# Replacing side chains in a minibinder for a DUF2845 protein

The target was a DUF2845 domain-containing protein from Cystobacterineae.

Target sequence: MRSLLMVLPLALFSLPELGHAASLRCGANLVSDGASRNEVLAKCGEPSDKAVRNVAQETKKQTGEGESSKEIVYKTFEDWTYNFGTNRLMQVVTFEEGKLIDVKSTRHGH

Starting binder: MSEEEERYYREINEMLIELYKIGAISSSQFRRFASALDNGNKGNIKALYRELKKLYEEAERRA

This is the structural model for those sequences.
């Protein structure tokens, strides 16, 4: 028996194929989805720009006995722009209610 | 910087993060690649892209 079939055991190392898990790289630090503003500050320093958006959201709320009413609640979104220099695209980090939910690349830094 | 160059930098950064998150590269490799990306020039960036792309494709095959 001189010939063994070489079978490469392929455990499919599925990359997380799920939704977009947001991550921000700051040098050798990585900050992931759900991070607080303080965590991002600690790992990445101060951003180049911050913008706050208060977004009104209308919900229906049961008030008892089948009655409903409109309720306006506000969600706070905060966008931080990081300029990492000319070798990287600028990154816009979005917080929803103080939790990191998105990281988007934009134009190159300066 | 052209749109093509911006795409290289973006894709390298994305592959680097993904490779680290899935454990395909070590912490020391992550730091080395991160430094190469942050301090590299145009000639080095294409070589870095090819290296990371190869590692990424190997990780997919081994999965």
């Amino acid at each position: 028996m001189r010939s063994l079939l070489m079978v490469l055991p392929l455990a499919l190392f599925s990359l997380p194929e799920l939704g977009h898990a947001a991550s921000l790289r700051c040098g050798a630090n990585l900050v992931s989805d759900g991070a607080s503003r303080n965590e991002v500050l600690a790992k990445c320093g101060e951003p180049s720009d911050k913008a706050v958006r208060n977004v009104a959201q209308e919900t229906k709320k049961q008030t008892g006995e089948g009655e409903s009413s409109k309720e306006i609640v506000y969600k706070t979104f905060e966008d931080w722009t990081y300029n990492f220099g000319t070798n990287r695209l600028m990154q816009v980090v979005t917080f929803e209610e103080g939790k990191l939910i998105d990281v988007k690349s934009t134009r190159h830094g300066h | 910087m052209s749109e093509e160059e911006e795409r290289y930098y973006r894709e390298i950064n994305e592959m680097l993060i993904e490779l680290y998150k899935i454990g395909a590269i070590s912490s020391s490799q992550f730091r080395r690649f991160a430094s190469a990306l942050d301090n590299g020039n145009k000639g080095n960036i294409k070589a870095l892209y090819r290296e990371l792309k190869k590692l990424y494709e190997e990780a997919e095959r081994r999965a």

All structures and outcomes here were computed, and none was measured in an experiment.

## Around target R25 and the N87 loop

The first mutant was L37H, in helix 2 of the binder, where the leucine only grazed target R25 and N87. Per the model, binding moved upward from the starting design. The histidine hydrogen-bonded to R25 and made backbone hydrogen bonds with N87, although binder R10 lost touch with target S105. A polar ring probably suited these polar neighbours better than leucine did. This mutant became the reference, the design to beat.

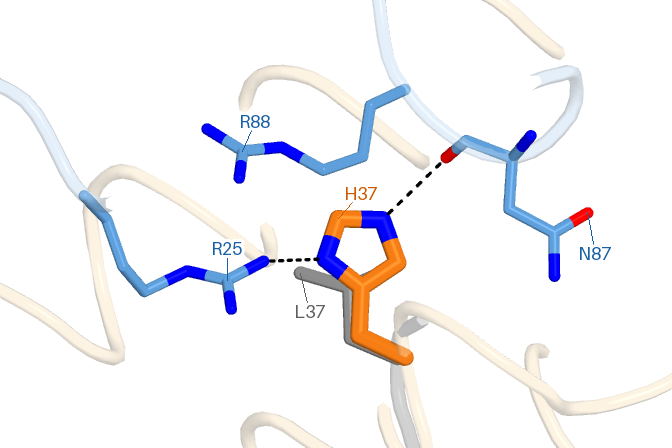
L37H beside target R25, N87 and R88, with the old side chain in gray, the new one in orange and target residues in blue. Each close-up shows one of several predicted models, with close polar atoms joined by dashes; some don't hold up in repeat predictions, and the text doesn't count them.

Next came Y9D+R31A+A34S. In helix 1, Y9 had rested on target N87, while in helix 2, R31 lay against target A28 and A34 against R25. The combination was predicted to strengthen binding and became the reference.

D9 packed against target R88 and L89 and hydrogen-bonded to the L89 backbone. S34 bonded to R25 and the backbone of target G27, while A31 hardly reached A28. Binder H37 traded its N87 bonds for contact with R88, D38 gained a salt bridge to R88, and R10 returned to S105. Small polar groups plausibly fitted well here, but no single replacement could be credited.

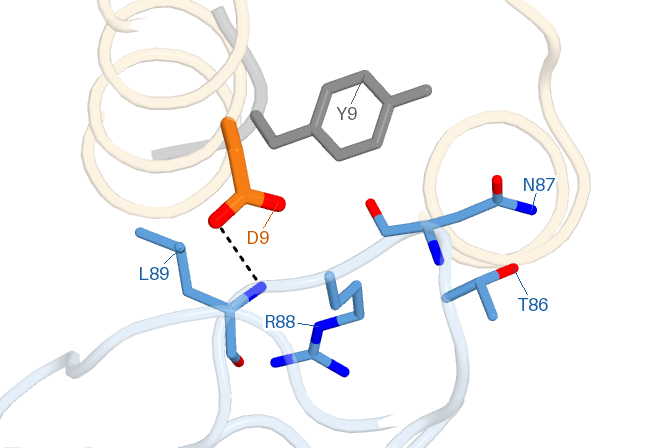
Y9D with target T86, N87, R88 and L89.

## The L30 patch and the neighbouring contacts

Consider K21W+F30L+G40L. Binder K21, in helix 1, had hydrogen-bonded to target S23 and leaned on L30. F30, in helix 2, had covered target R25 and A28, and the loop residue G40 had bonded through its backbone to N87. Predicted affinity fell far below that of the reference.

W21 lay against target H20, without the S23 bond, and the leucine at binder position 30 touched target L30 in place of R25 and A28. L40 kept its backbone bond, but binder I17 lost target L30 and D38 lost its backbone bond to N87. Disturbed packing around the L30 patch was a plausible cause.

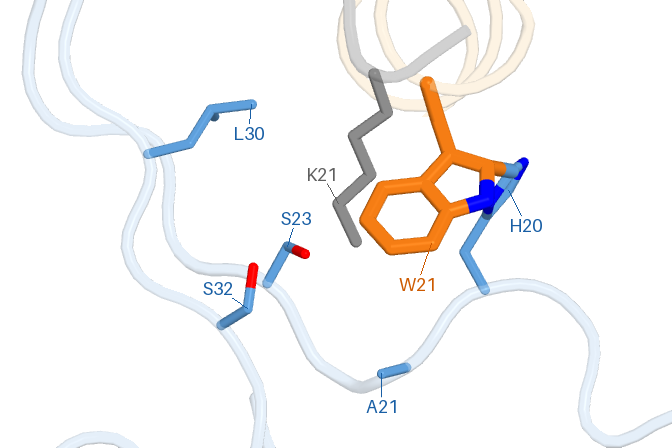
K21W with target H20, A21, S23, L30 and S32.

D9Y+L16M+H37D changed the aspartate at target R88 and L89, a helix 1 leucine lying against R25, and the histidine bonded to R25. Per the model, binding moved sharply downward, and no reliable pose emerged. The mutant gave up two polar side chains from earlier gains and put an acid next to binder D38. Either could have hurt, as could the methionine.

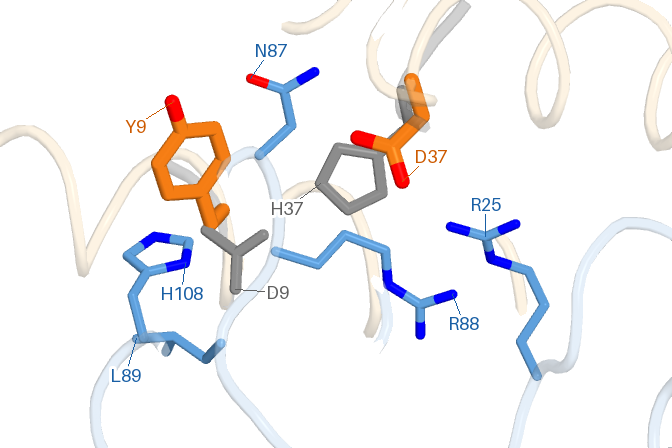
D9Y and H37D laid onto the earlier design's pose, with target R25, N87, R88, L89 and H108.

G40L was then tried alone, at the glycine whose backbone bonded to target N87. It left predicted binding about the same, and the reference stayed. Leucine kept that bond, which needs no particular side chain, though binder D38 lost its own backbone bond to N87. The large drop with K21W+F30L+G40L therefore probably involved the other two replacements.

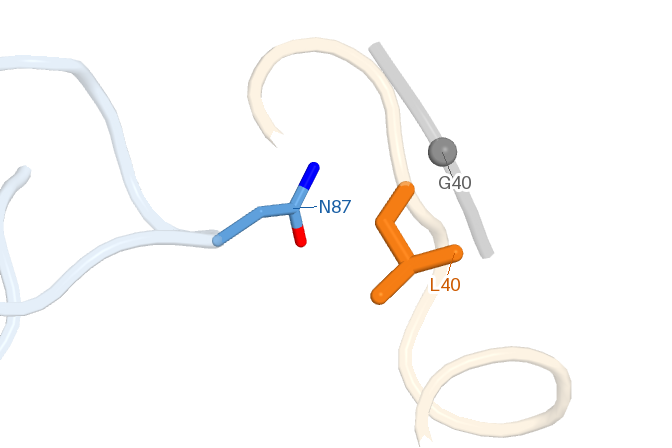
G40L beside target N87.

## Along helices 1 and 2

Take E6D, which shortened a helix 1 glutamate that packed against target L89. Modelled affinity was lowered relative to the reference. D6 still touched L89 and added a hydrogen bond to target H108, while binder R10 lost S105. The new bond did not make a better design, perhaps because aspartate favors helices less than glutamate does.

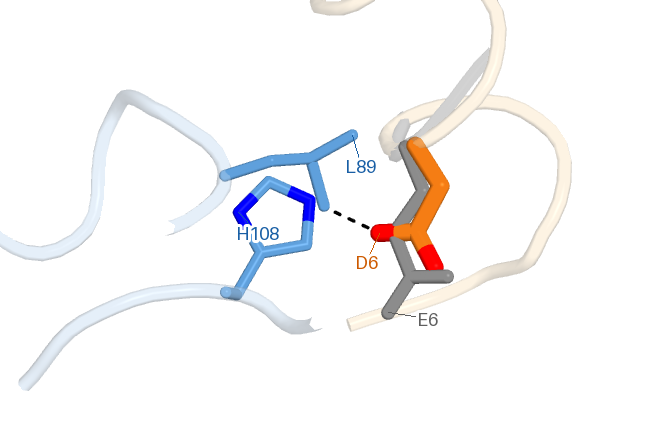
E6D with target L89 and H108, the old binder laid onto the new pose.

L16W replaced the leucine lying against target R25. In the model, binding moved steeply downward, and the binder could not be placed with confidence. Tryptophan may have been too bulky for a spot where several binder side chains converged on one arginine. The only other mutant at this position, which carried methionine among other replacements, had also lacked a reliable pose.

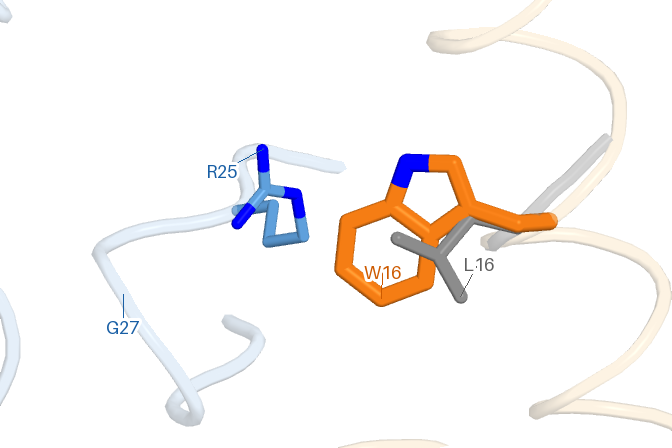
L16W laid onto the earlier design's pose, with target R25 and G27.

In Y20W+S34P+H37W, the replaced residues were a helix 1 tyrosine resting on target L30, the serine bonded to R25 and G27, and the histidine touching R25 and R88. The trio was predicted to weaken binding greatly and gave no trustworthy complex. Proline removes the serine hydroxyl and tends to disrupt a helix, and the tryptophans added bulk. Their separate effects remained unknown.

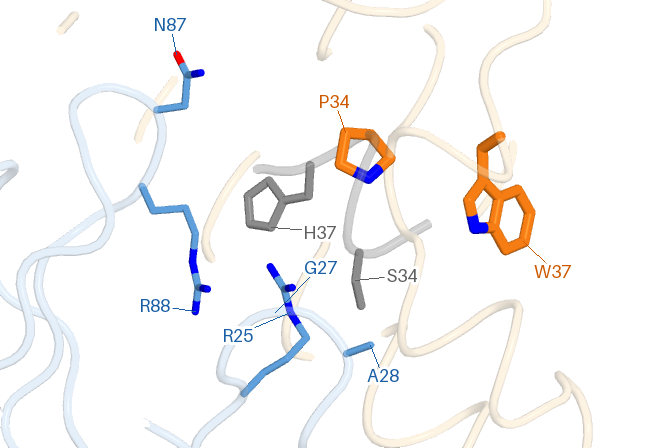
H37W and S34P laid onto the earlier design's pose, with target R25, G27, A28, N87 and R88.

Now consider K21R+F30L+N39D. K21 had engaged target S23 and L30, F30 had covered R25 and A28, and N39, in helix 2, had only brushed N87. Computed affinity was lowered by a wide margin.

R21 found no lasting partner, and D39 remained barely in reach of N87. Once again the new leucine shifted to target L30, and binder I17 lost its contact there. Both mutants carrying F30L showed this pattern, suggesting that the phenylalanine mattered, but both also gave up K21.

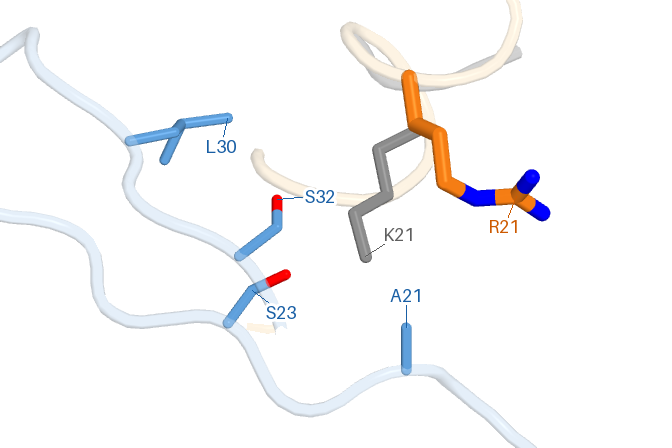
K21R with target A21, S23, L30 and S32.

## The outer surface and the edge near target Q91

E60R reversed a charge in helix 3, at a position with no regular target contact. Per the model, binding moved upward, and this mutant became the reference. R60 did not engage the target either, and binder N13 lost its hydrogen bond to target R25. The contacts did not explain the gain.

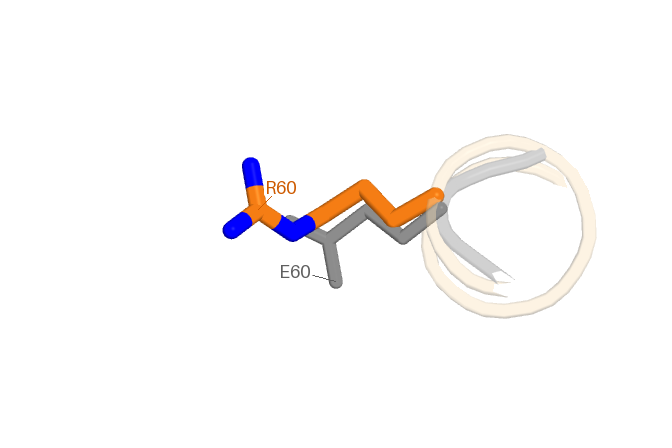
E60R, with the old binder laid onto the new pose and no target residue close enough to draw.

R7E+S35K+K46E altered one residue in each helix, none in steady contact with the target. The set was predicted to weaken binding. The new side chains also stayed clear, while binder N13 regained its bond to target R25 and S34 added a backbone bond to it. Those additions could not account for a decline, which may have arisen within the binder.

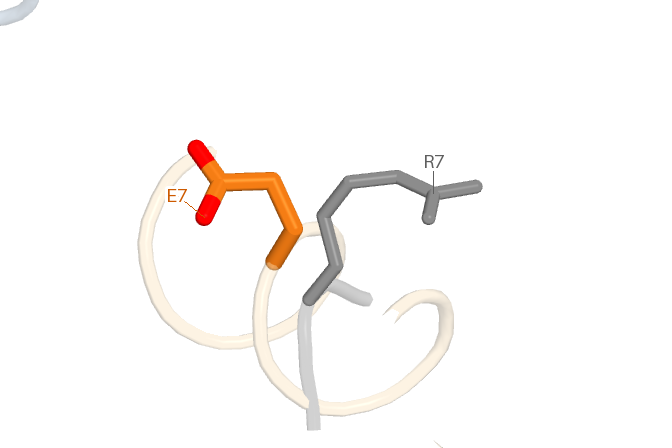
R7E, with no target residue close enough to draw.

Then take R7E+N13Q+R62A. R7 and R62, the latter in helix 3, had no lasting target contacts, and N13, in helix 1, only skimmed target R25, R88 and Q91. Predicted affinity was raised, making this the reference.

Q13 hydrogen-bonded to Q91, binder H37 recovered a backbone bond to N87, and R10 lost S105. E7 and A62 stayed off the target. Glutamine's extra reach was an appealing explanation, though N13Q was never tried alone. R7E had now appeared in both a loss and a gain, leaving its own effect unclear.

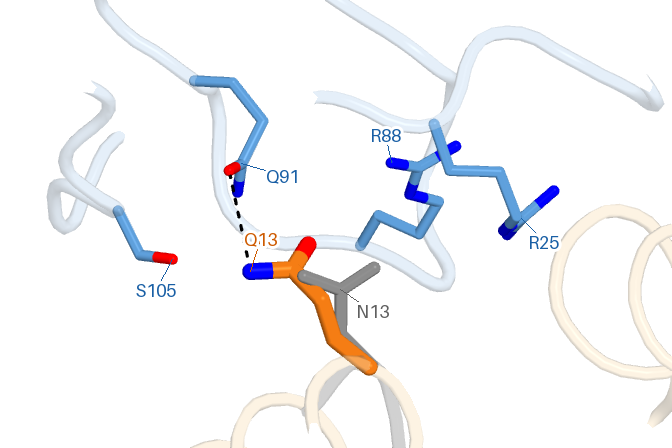
N13Q with target R25, R88, Q91 and S105.

R32E reversed a charge in helix 2, where the arginine had no steady target partner. Modelled binding moved downward from the reference. E32 found no partner either, but binder H37 lost its backbone bond to target N87 and Q13 gained a bond to R88. The effect was presumably indirect, perhaps a small shift in how helix 2 sat.

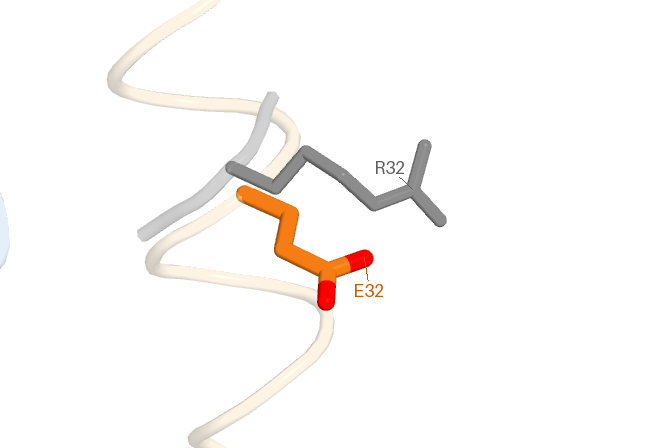
R32E, with no target residue near enough to show.

## Helix 3 and the interface helices

N44Q lengthened a helix 3 amide that made no sustained contact with the target. It left predicted binding essentially unchanged and was not kept. Q44 also stayed off the target, as might be expected of a conservative replacement outside the interface.

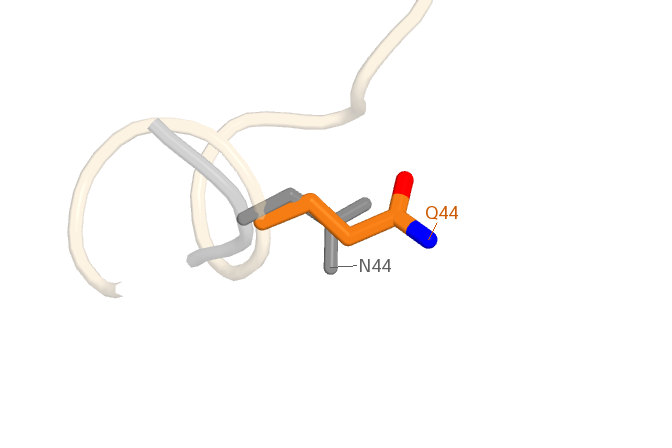
N44Q, with no target residue within drawing range.

Consider E18A+S35K+I45L, spread over the three helices. E18 and S35 had no regular target contacts, and I45 only grazed target N87. Computed affinity dropped far below that of the reference.

A18 and K35 stayed off the target and L45 still grazed N87, yet binder H37 and D38 both lost their backbone bonds to N87. The end of helix 2 may have shifted against that loop. S35K had now featured in two losses, but never alone.

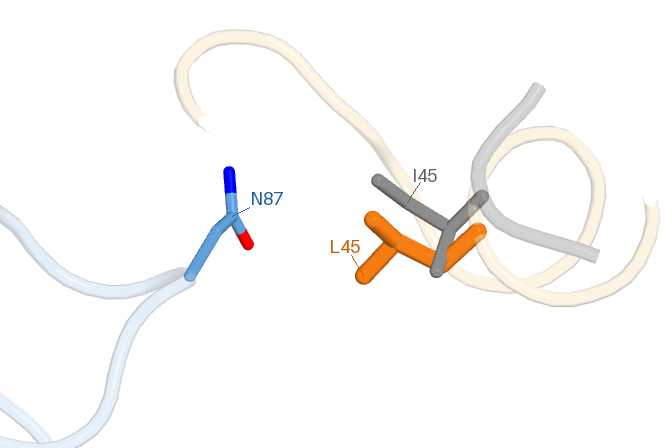
I45L beside target N87, the old binder laid onto the new pose.

M1H+F30T+D38T replaced the N-terminal methionine lying on target N87, R88 and L89, the phenylalanine over R25 and A28, and the aspartate that formed salt bridges with R25 and R88 and a backbone bond to N87. Per the model, binding moved far downward, with no dependable pose. Threonine offers neither a negative charge nor a broad ring, so the losses at positions 38 and 30 were likely contributors, though neither was isolated.

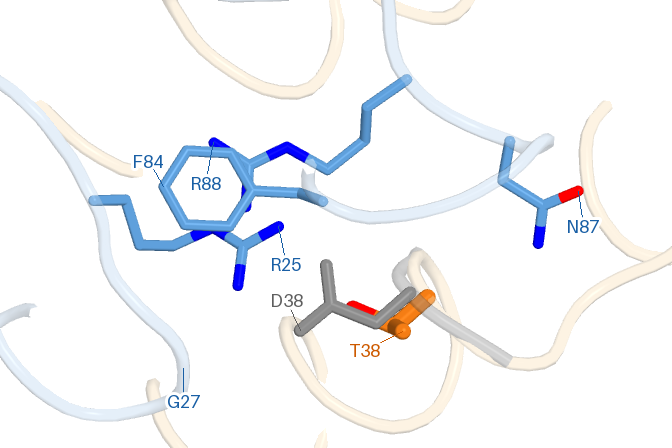
D38T laid onto the earlier design's pose, with target R25, G27, F84, N87 and R88.

I22A trimmed a helix 1 isoleucine that had no consistent target contact. Predicted binding was little changed, and the reference was retained. Alanine did not engage the target either, suggesting that the extra bulk contributed little.

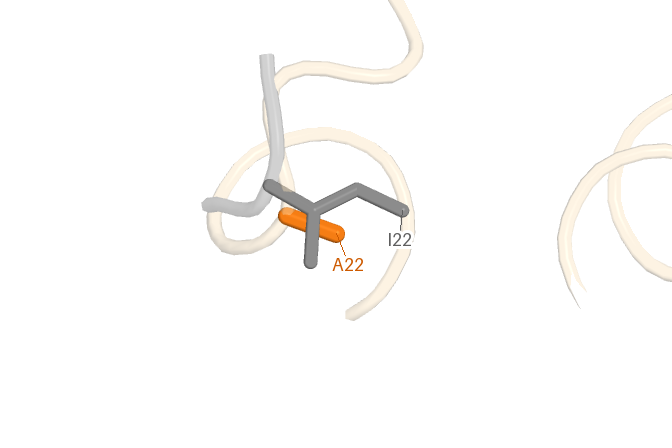
I22A, with no target residue close enough to draw.

## What this target wants from a binder

The best design carried R7E+Y9D+N13Q+R31A+A34S+L37H+E60R+R62A. It had a confidently modelled interface and was predicted to bind far better than the starting design.

Final binder: MSEEEEEYDREIQEMLIELYKIGAISSSQFARFSSAHDNGNKGNIKALYRELKKLYEEARRAA

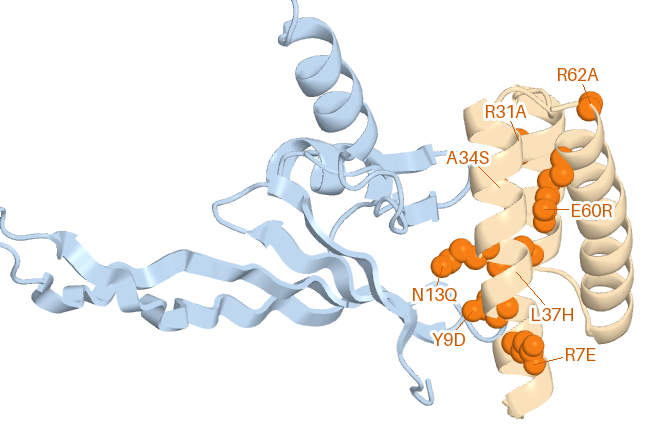
The final complex, with the target in pale blue, the binder in pale orange and side chains that differ from the start as orange spheres.

The predictions favored a binder that surrounded target R25 with both packing and polar partners: leucine at 16, isoleucine at 17, phenylalanine at 30, a small hydroxyl at 34, histidine at 37 and an acid at 38 that also reached target R88. Of these, only positions 16 and 37 were tested alone.

Along the target's N87 to Q91 stretch, the favored design used aspartate at 9 for the L89 backbone, glutamine at 13 for Q91, and M1, E6 and R10 against L89. Backbone bonds from binder positions 37, 38 and 40 held N87, and position 40 tolerated leucine. Binder I17, Y20 and K21 covered target L30, with the lysine also bonding to S23.

The predictions disfavored tryptophan at 16, aspartate at 6 and glutamate at 32. They also went against combinations that shrank F30, replaced K21, removed the charge of D38 or put proline and tryptophan into helix 2. Positions away from the target still mattered, as the gain with arginine at 60 showed, and an added hydrogen bond did not guarantee better predicted binding.